Side-chain replacements in a nanobody against a nucleotidyltransferase

The target is a nucleotidyltransferase from Pseudomonadota.

Target sequence: MSHTDNDAPRKLMLFAAGKGTRMAPLTDRMPKPLIKVGRRTLLDRALDLAREGGAETIVVNTHYLGDQIADHLQGREVLISDESEALLETGGGLKKALPLLGDGPVITINPDVVWTGPNPIAGLRAAWDPARMDALLMLIPLHAARGRIGSGDFSLDAEGRILRKGELVYGGAQIIKTERLAEIGAEAFSLNRLWDLMIADSRAFGLIHRGNWCDVGRPDCISKAEEMLYG

Starting nanobody, numbered sequentially along the chain: DVQLVESGGGLVQPGGSLRLSCAASGFTSAINFMGWFRQAPGKEREFIGSIQVSNGNKFYAVSEKGRFTISRDNSKNTLYLQMNSLRPEDTAVYYCAATFGKTAQVYDYWGQGTLVTVSS

Computed backbone of the complex, before any changes:
């Protein structure tokens, strides 16, 4: 507990460049982060979690309908990493944004999920231990992963280290070191490639979220998320 | 010696447009980032946006992305800022900046600035 606020990262990447094709037709003319759950967009919910959780510098990447995202963000003190020329995926997008994020570990958040209970960003920052960890992922038990279709992503060993395959789902929030992005030569790539390097070295860790969570991946998930928040 | 010279400032009515230019000279190595900043009277200097010279990647403060566009002429080492739909609150001295450093927000070389006044 003694290393929370002064040692933990305060720089955050919010991933808003995805096309959101599974949300069609809602996403035919609107980017997924601007879809509302209740009265607030997914993007605004993610930004509020980030600020309340301790983020000071927020970088948002944009690609699909990026001008709408930038227009929506006016008045919010954020920076834009403009990916309009190419779709880079999460790993490529993070790497491109490094000039805004700077050196050292960063927080990342996916806006396409809704959280209740303890703030996941604050929880990650409180548990971050850079001597042990290259990444710390917030995880959701599959049986509690509302809106999720399919199998889990991970399991944890006795020490809290992440292993591939298991019944834990990546919740869309993490702290991650960025130095090893230089080892990946592709321009477009998913963060799974960076995670694989860290998992191989036993330096990727997980933390189980103690509240509720909903993946807003399809139009019918909006009502599930609203029920979770208000019902 | 490294020099950045801004031009194109002036008086413009609300709703109007201006295009600012920044000519860079005296650089014998590749500049890594070039950017635009502004400073309104009594306010701190604020970031508008920047471009990474080697690959054209662009970075913006969100407040300016929709109305302001950054571009660069590779052959002339000239940075541009296209400003549209100008408002009185855009009145400021606009500065060009350059760096050999690795971040898009910390700059070592600055122009003298060009004044933009938006008023009726």
């Amino acid at each position: 507990m003694s290393h929370t606020d002064n040692d933990a990262p305060r720089k955050l990447m919010l991933f808003a460049a995805g096309k959101g094709t599974r949300m069609a037709p809602l996403t035919d003319r609107m980017p997924k982060p601007l879809i509302k759950v209740g009265r607030r967009t997914l993007l605004d919910r993610a930004l509020d979690l980030a600020r309340e959780g301790g983020a000071e510098t927020i970088v948002v990447n944009t690609h699909y309908l990026g001008d709408q995202i930038a227009d929506h963000l006016q008045g919010r003190e954020v920076l834009i990493s403009d990916e309009s020329e190419a779709l880079l995926e999460t790993g490529g997008g993070l790497k491109k944004a490094l000039p805004l994020l700077g050196d050292g570990p960063v927080i990342t958040i996916n806006p396409d999920v809704v959280w209740t209970g303890p703030n996941p960003i604050a929880g990650l920052r409180a548990a971050w231990d850079p001597a042990r960890m290259d990444a710390l992922l917030m995880l959701i038990p599959l049986h509690a992963a509302r809106g999720r279709i399919g199998s889990g992503d991970f399991s944890l060993d006795a020490e809290g280290r992440i292993l591939r395959k298991g019944e834990l789902v990546y919740g869309g929030a993490q702290i991650i070191k960025t130095e090893r992005l230089a080892e990946i030569g592709a321009e477009a790539f998913s963060l799974n490639r960076l995670w694989d390097l860290m998992i191989a070295d036993s330096r990727a860790f997980g933390l189980i979220h103690r509240g509720n969570w909903c993946d807003v991946g399809r139009p019918d998930c909006i009502s599930k998320a609203e029920e979770m928040l208000y019902g | 010696d490294v020099q950045l010279v801004e031009s194109g400032g002036g008086l413009v009515q609300p709703g109007g447009s201006l295009r600012l230019s920044c000519a860079a000279s005296g650089f014998t190595s590749a500049i890594n980032f070039m950017g635009w900043f502004r400073q309104a009277p009594g306010k701190e200097r604020e970031f508008i946006g920047s471009i990474q010279v080697s690959n054209g990647n662009k970075f913006y403060a969100v407040s300016e992305k929709g109305r302001f566009t950054i571009s660069r002429d590779n052959s002339k080492n000239t940075l541009y800022l296209q400003m549209n739909s100008l408002r009185p609150e855009d009145t400021a001295v606009y500065y060009c900046a350059a760096t050999f450093g690795k971040t898009a927000q910390v700059y070592d070389y600055w122009g003298q600035g060009t004044l933009v006044t938006v008023s009726s």

All structures and outcomes here are computed, and none has been confirmed by experiment.

Relative to the starting nanobody, the T103S candidate is predicted to bind better. This CDR3 replacement removes a methyl group and keeps the hydroxyl, and both residues only graze target P99. Elsewhere, binder F59 gains contact with target K96, but the contacts offer no clear cause for the improvement. The candidate becomes the template, the best design so far, on which further replacements are made.

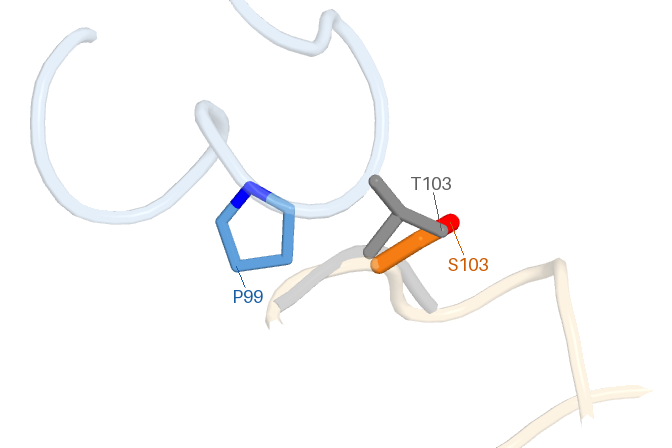
T103S near target P99, with the old side chain gray, the new one orange and the target residue blue. Here and below, any dashes link polar atoms that lie close in one sampled model; the text follows the consensus of the predictions, so the two can differ.

A104V, applied to the template, yields a far looser predicted binder. In CDR3, A104 rests against target P99 and shares a backbone hydrogen bond with it, whereas the valine candidate cannot be placed reliably on the target. With the backbones so close, there may be no room for a branched side chain. Alanine stays.

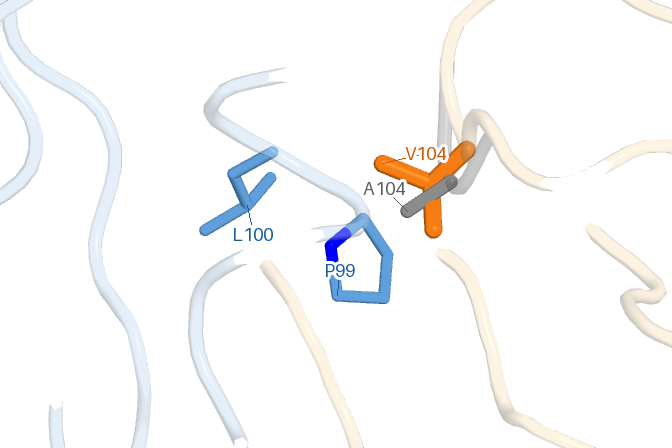
A104V beside target P99 and L100.

The predicted effect of N57E is a large impairment. N57 in CDR2 lies against target K96, so glutamate might seem a natural partner, yet no dependable binding arrangement emerges. One possibility is repulsion from target D82 and E85, acidic residues in the same area. The template keeps N57.

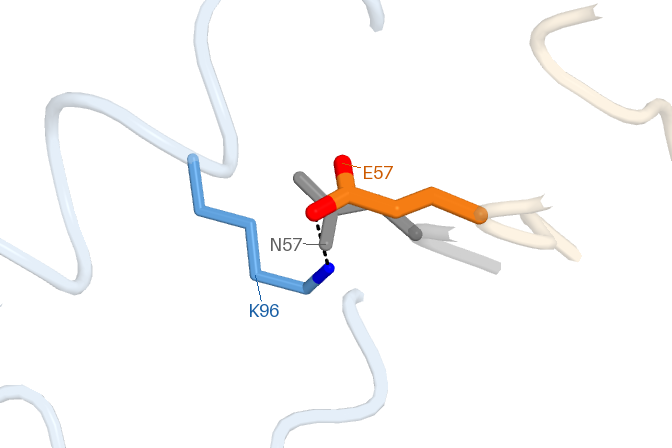
N57E beside target K96.

Together, G56N, S103N and Q105L render the nanobody a stronger predicted binder. Position 56 in CDR2 makes no lasting target contact before or after, and position 103 still only brushes target P99. In CDR3, L105 lies against target L100 as glutamine did, plausibly a better match for that nonpolar side chain. Binder K58 also gains a salt bridge to target E85. No single replacement can take the credit, and all three enter the template.

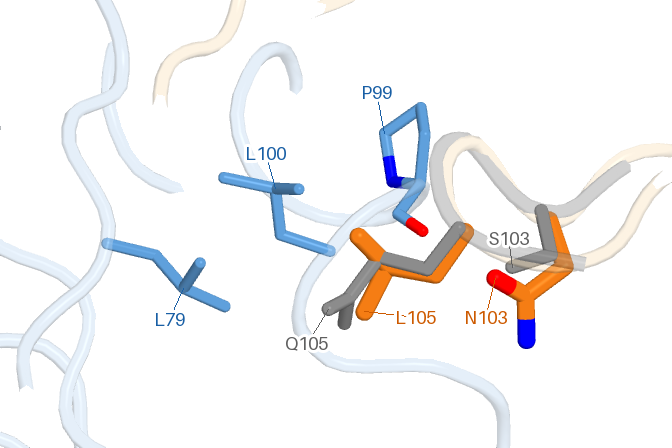
Q105L and S103N with target L79, P99 and L100.

Predicted affinity for the K102W candidate goes down. In this template, K102 of CDR3 only skims target P99, and tryptophan does no more, so its large ring seems to find nothing to cover. The salt bridge from binder K58 to target E85 also disappears, which may contribute. Lysine is retained.

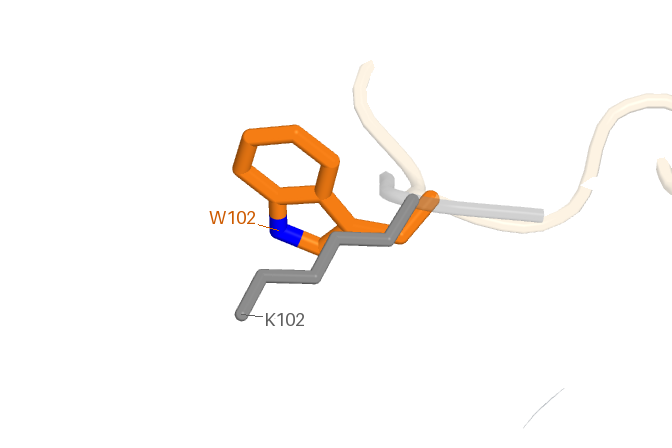
K102W, with no target residue close enough to be drawn.

Compared with the template, F33D is expected to bind far worse. The F33 ring in CDR1 sits against target P99, a favorable kind of pairing between aromatic and proline rings. With aspartate, the complex has no trustworthy structure, probably because a short, charged group cannot supply that nonpolar surface. F33 remains.

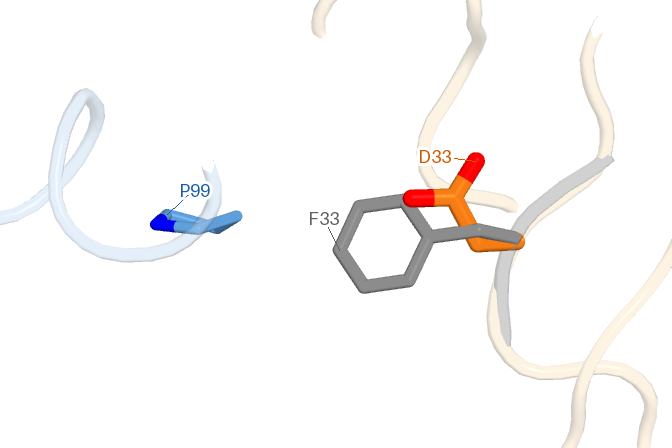
F33D near target P99, with the candidate laid onto the template's pose.

V106E yields a binder predicted to be about equivalent to the template. Neither valine nor glutamate at this CDR3 position holds a contact with the target, which may be why the charge is tolerated. Binder F59 loses its contact with target K96 at no evident cost. The replacement is not carried forward.

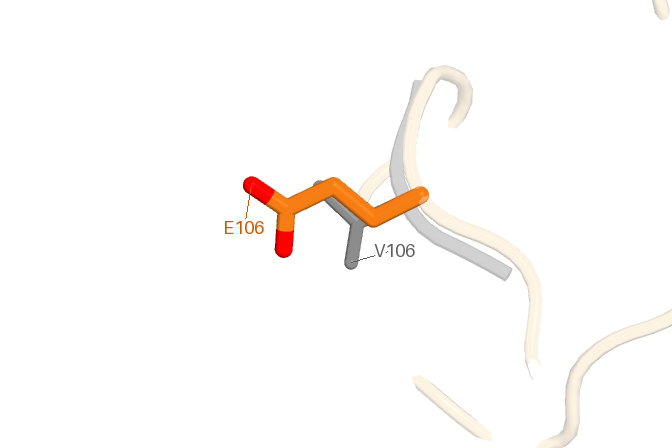
V106E, with no target residue near enough to show.

For N57Y, the computed result is an impairment. The nanobody adopts a different pose: where asparagine lay against target K96, tyrosine hydrogen-bonds to the backbone of target G66 and leans on A70, I80 and D82. The ring may fit poorly in the original arrangement, and new contacts in another one need not make a better interface. The template is unchanged.

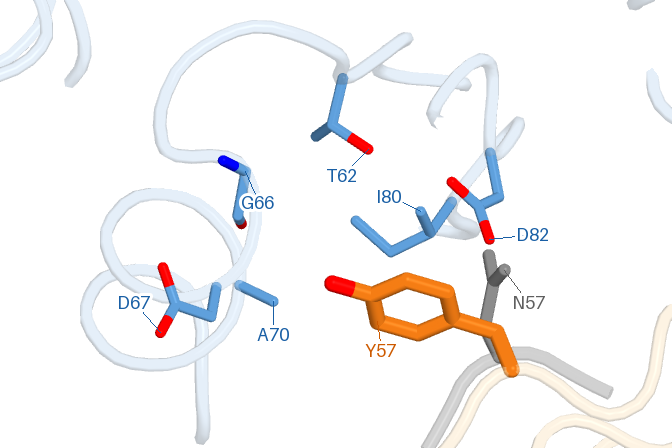
N57Y among target G66, A70, I80 and D82, with the old binder laid onto the new pose.

V106D leaves the nanobody's predicted binding about as strong as before. Like valine, aspartate has no stable contact with the target, again suggesting a permissive position. A salt bridge forms between binder K102 and target D103, as in the starting design, without a clear benefit. The template keeps V106.

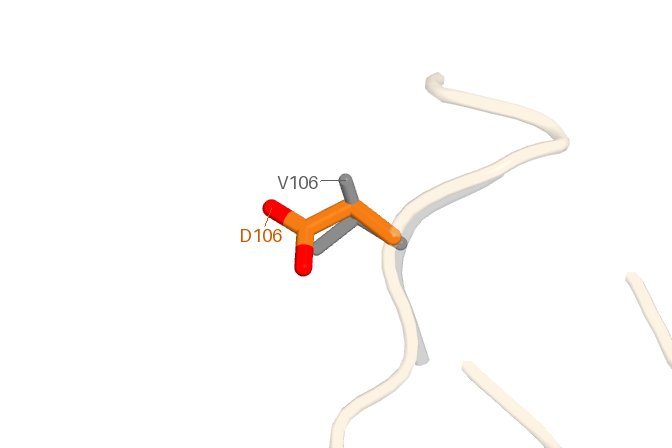
V106D, with no target residue within drawing range.

Predicted affinity for the A104M candidate falls sharply. Alanine's close fit and backbone hydrogen bond with target P99 give way to an uncertain placement of the whole nanobody. Methionine is flexible and unbranched yet fares as valine does, which points to size, more than branching, as the likely problem. A104 is kept.

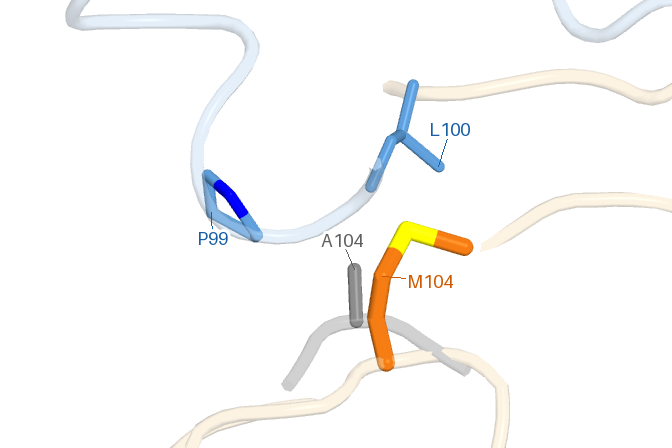
A104M beside target P99 and L100.

Against the template, the combination of N57F, F59Y and A104D is modelled to bind far worse. In the template, N57 meets target K96, F59 of CDR2 nestles among target S81, K96, P99 and L100, and A104 sits on P99. The candidate finds no convincing position on the target. Aspartate at the apparently cramped position 104 is a suspect, but the ring at 57 or the added hydroxyl at 59 could also matter. None is adopted.

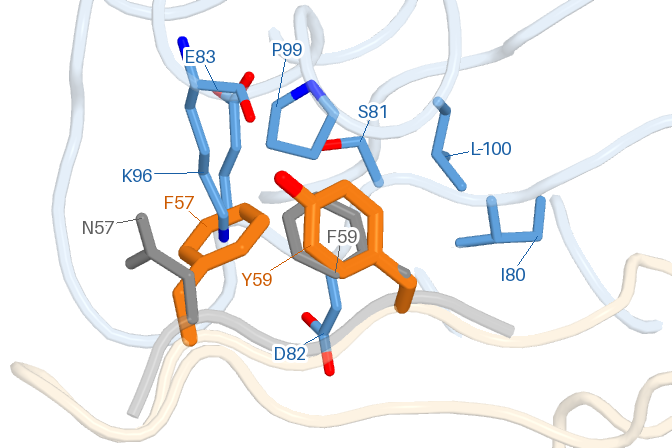
F59Y and N57F near target S81, D82, K96, P99 and L100, with the candidate laid onto the template's pose.

A30S is predicted to be a wash. This CDR1 position has no persistent target contact as either alanine or serine, so the added hydroxyl presumably has little to act on. The bridge from binder K102 to target D103 appears again, and the template retains A30.

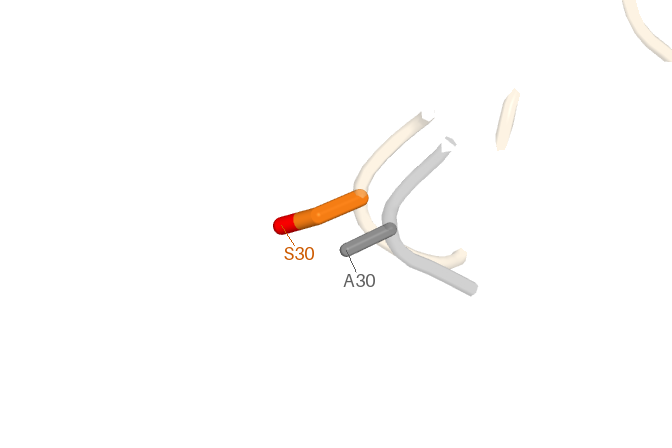
A30S, with no target residue close enough to appear.

N57D, K58N and K102V together render the nanobody a far weaker predicted binder. In the template, N57 touches target K96, K58 in CDR2 makes a backbone hydrogen bond with target D82 and a salt bridge with E85, and K102 grazes target P99. No reliable complex is obtained for the candidate. Adding an acid and removing two lysines may be unfavorable near target D82, E85 and D103, although the individual effects cannot be separated. All three are set aside.

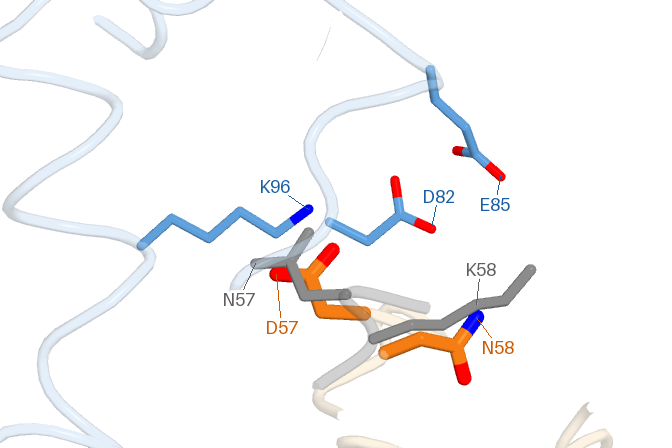
K58N and N57D with target D82, E85 and K96.

K58R gives a binder expected to roughly match the template. Arginine preserves both the backbone hydrogen bond with target D82 and the salt bridge with E85, suggesting that either positive side chain serves. Elsewhere, binder K102 gains its bridge to target D103, while binder F59 loses touch with target K96. Lysine stays.

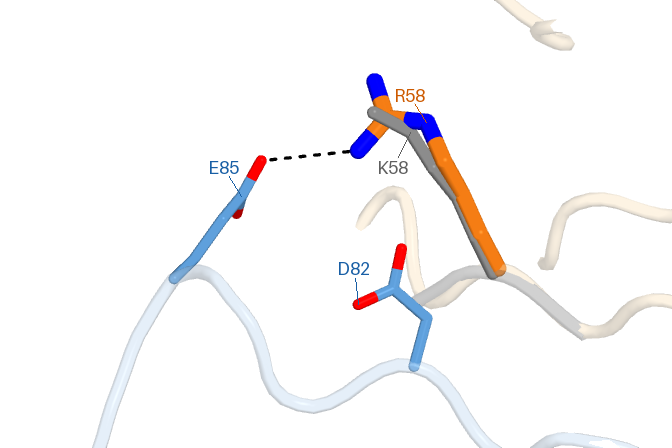
K58R beside target D82 and E85.

Predicted affinity for the N103S candidate goes up. Serine, like asparagine, makes only glancing contact with target P99. Binder K102 bridges to target D103, but it also does so in candidates that bring no gain, so the contacts do not explain the result. Serine is carried forward. Its advantage implies that the earlier three-replacement gain comes from G56N, Q105L or both.

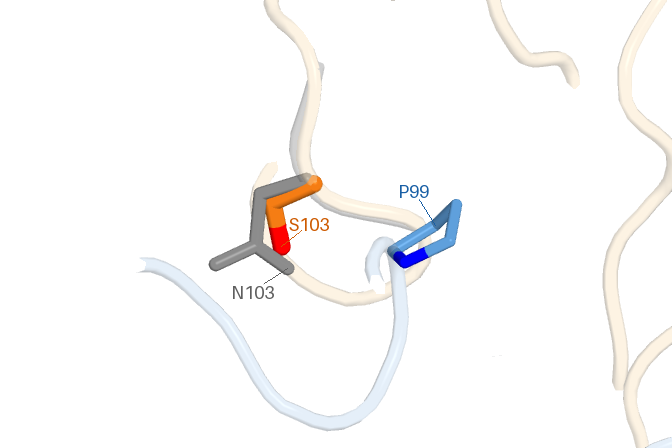
N103S near target P99.

This candidate is the best overall. It differs from the start by G56N, T103S and Q105L and is predicted to bind far better, with moderate confidence in the modelled interface.

Final sequence: DVQLVESGGGLVQPGGSLRLSCAASGFTSAINFMGWFRQAPGKEREFIGSIQVSNNNKFYAVSEKGRFTISRDNSKNTLYLQMNSLRPEDTAVYYCAATFGKSALVYDYWGQGTLVTVSS

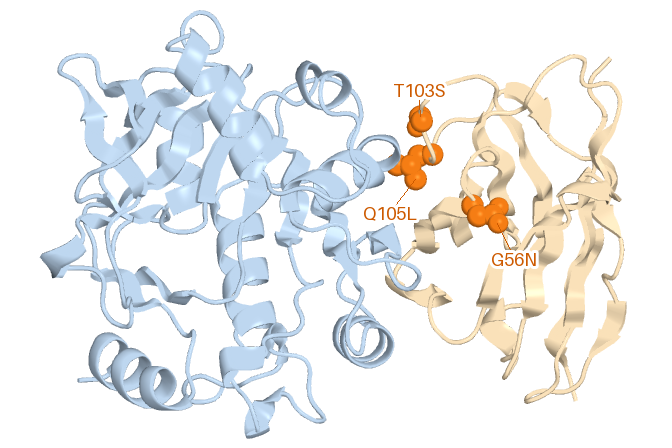
The whole final complex, with the target pale blue, the binder pale orange and the side chains that differ from the start as orange spheres.

The predictions favor a binder that covers target P99 and L100 with nonpolar side chains: phenylalanines at 33 and 59, a small alanine at 104, and leucine at 105, which also reaches target L79 in the final design. That leucine's benefit is not separated from that of binder N56. At binder position 103, serine is preferred to threonine or asparagine. On the polar side, the predictions favor asparagine at 57 beside target K96, lysine or arginine at 58 facing target E85, and lysine over tryptophan at 102 near target D103.

The binder's framework also carries the interface, although no replacement tests it. F47 lies on target L79, Y60 and V62 make backbone hydrogen bonds with target I80 and V78, and K65 pairs with target D67. The changes to avoid are larger side chains at 104, aspartate at 33, and acidic or aromatic residues at 57. Binder positions 30 and 106 tolerate the replacements tried but offer no predicted gain.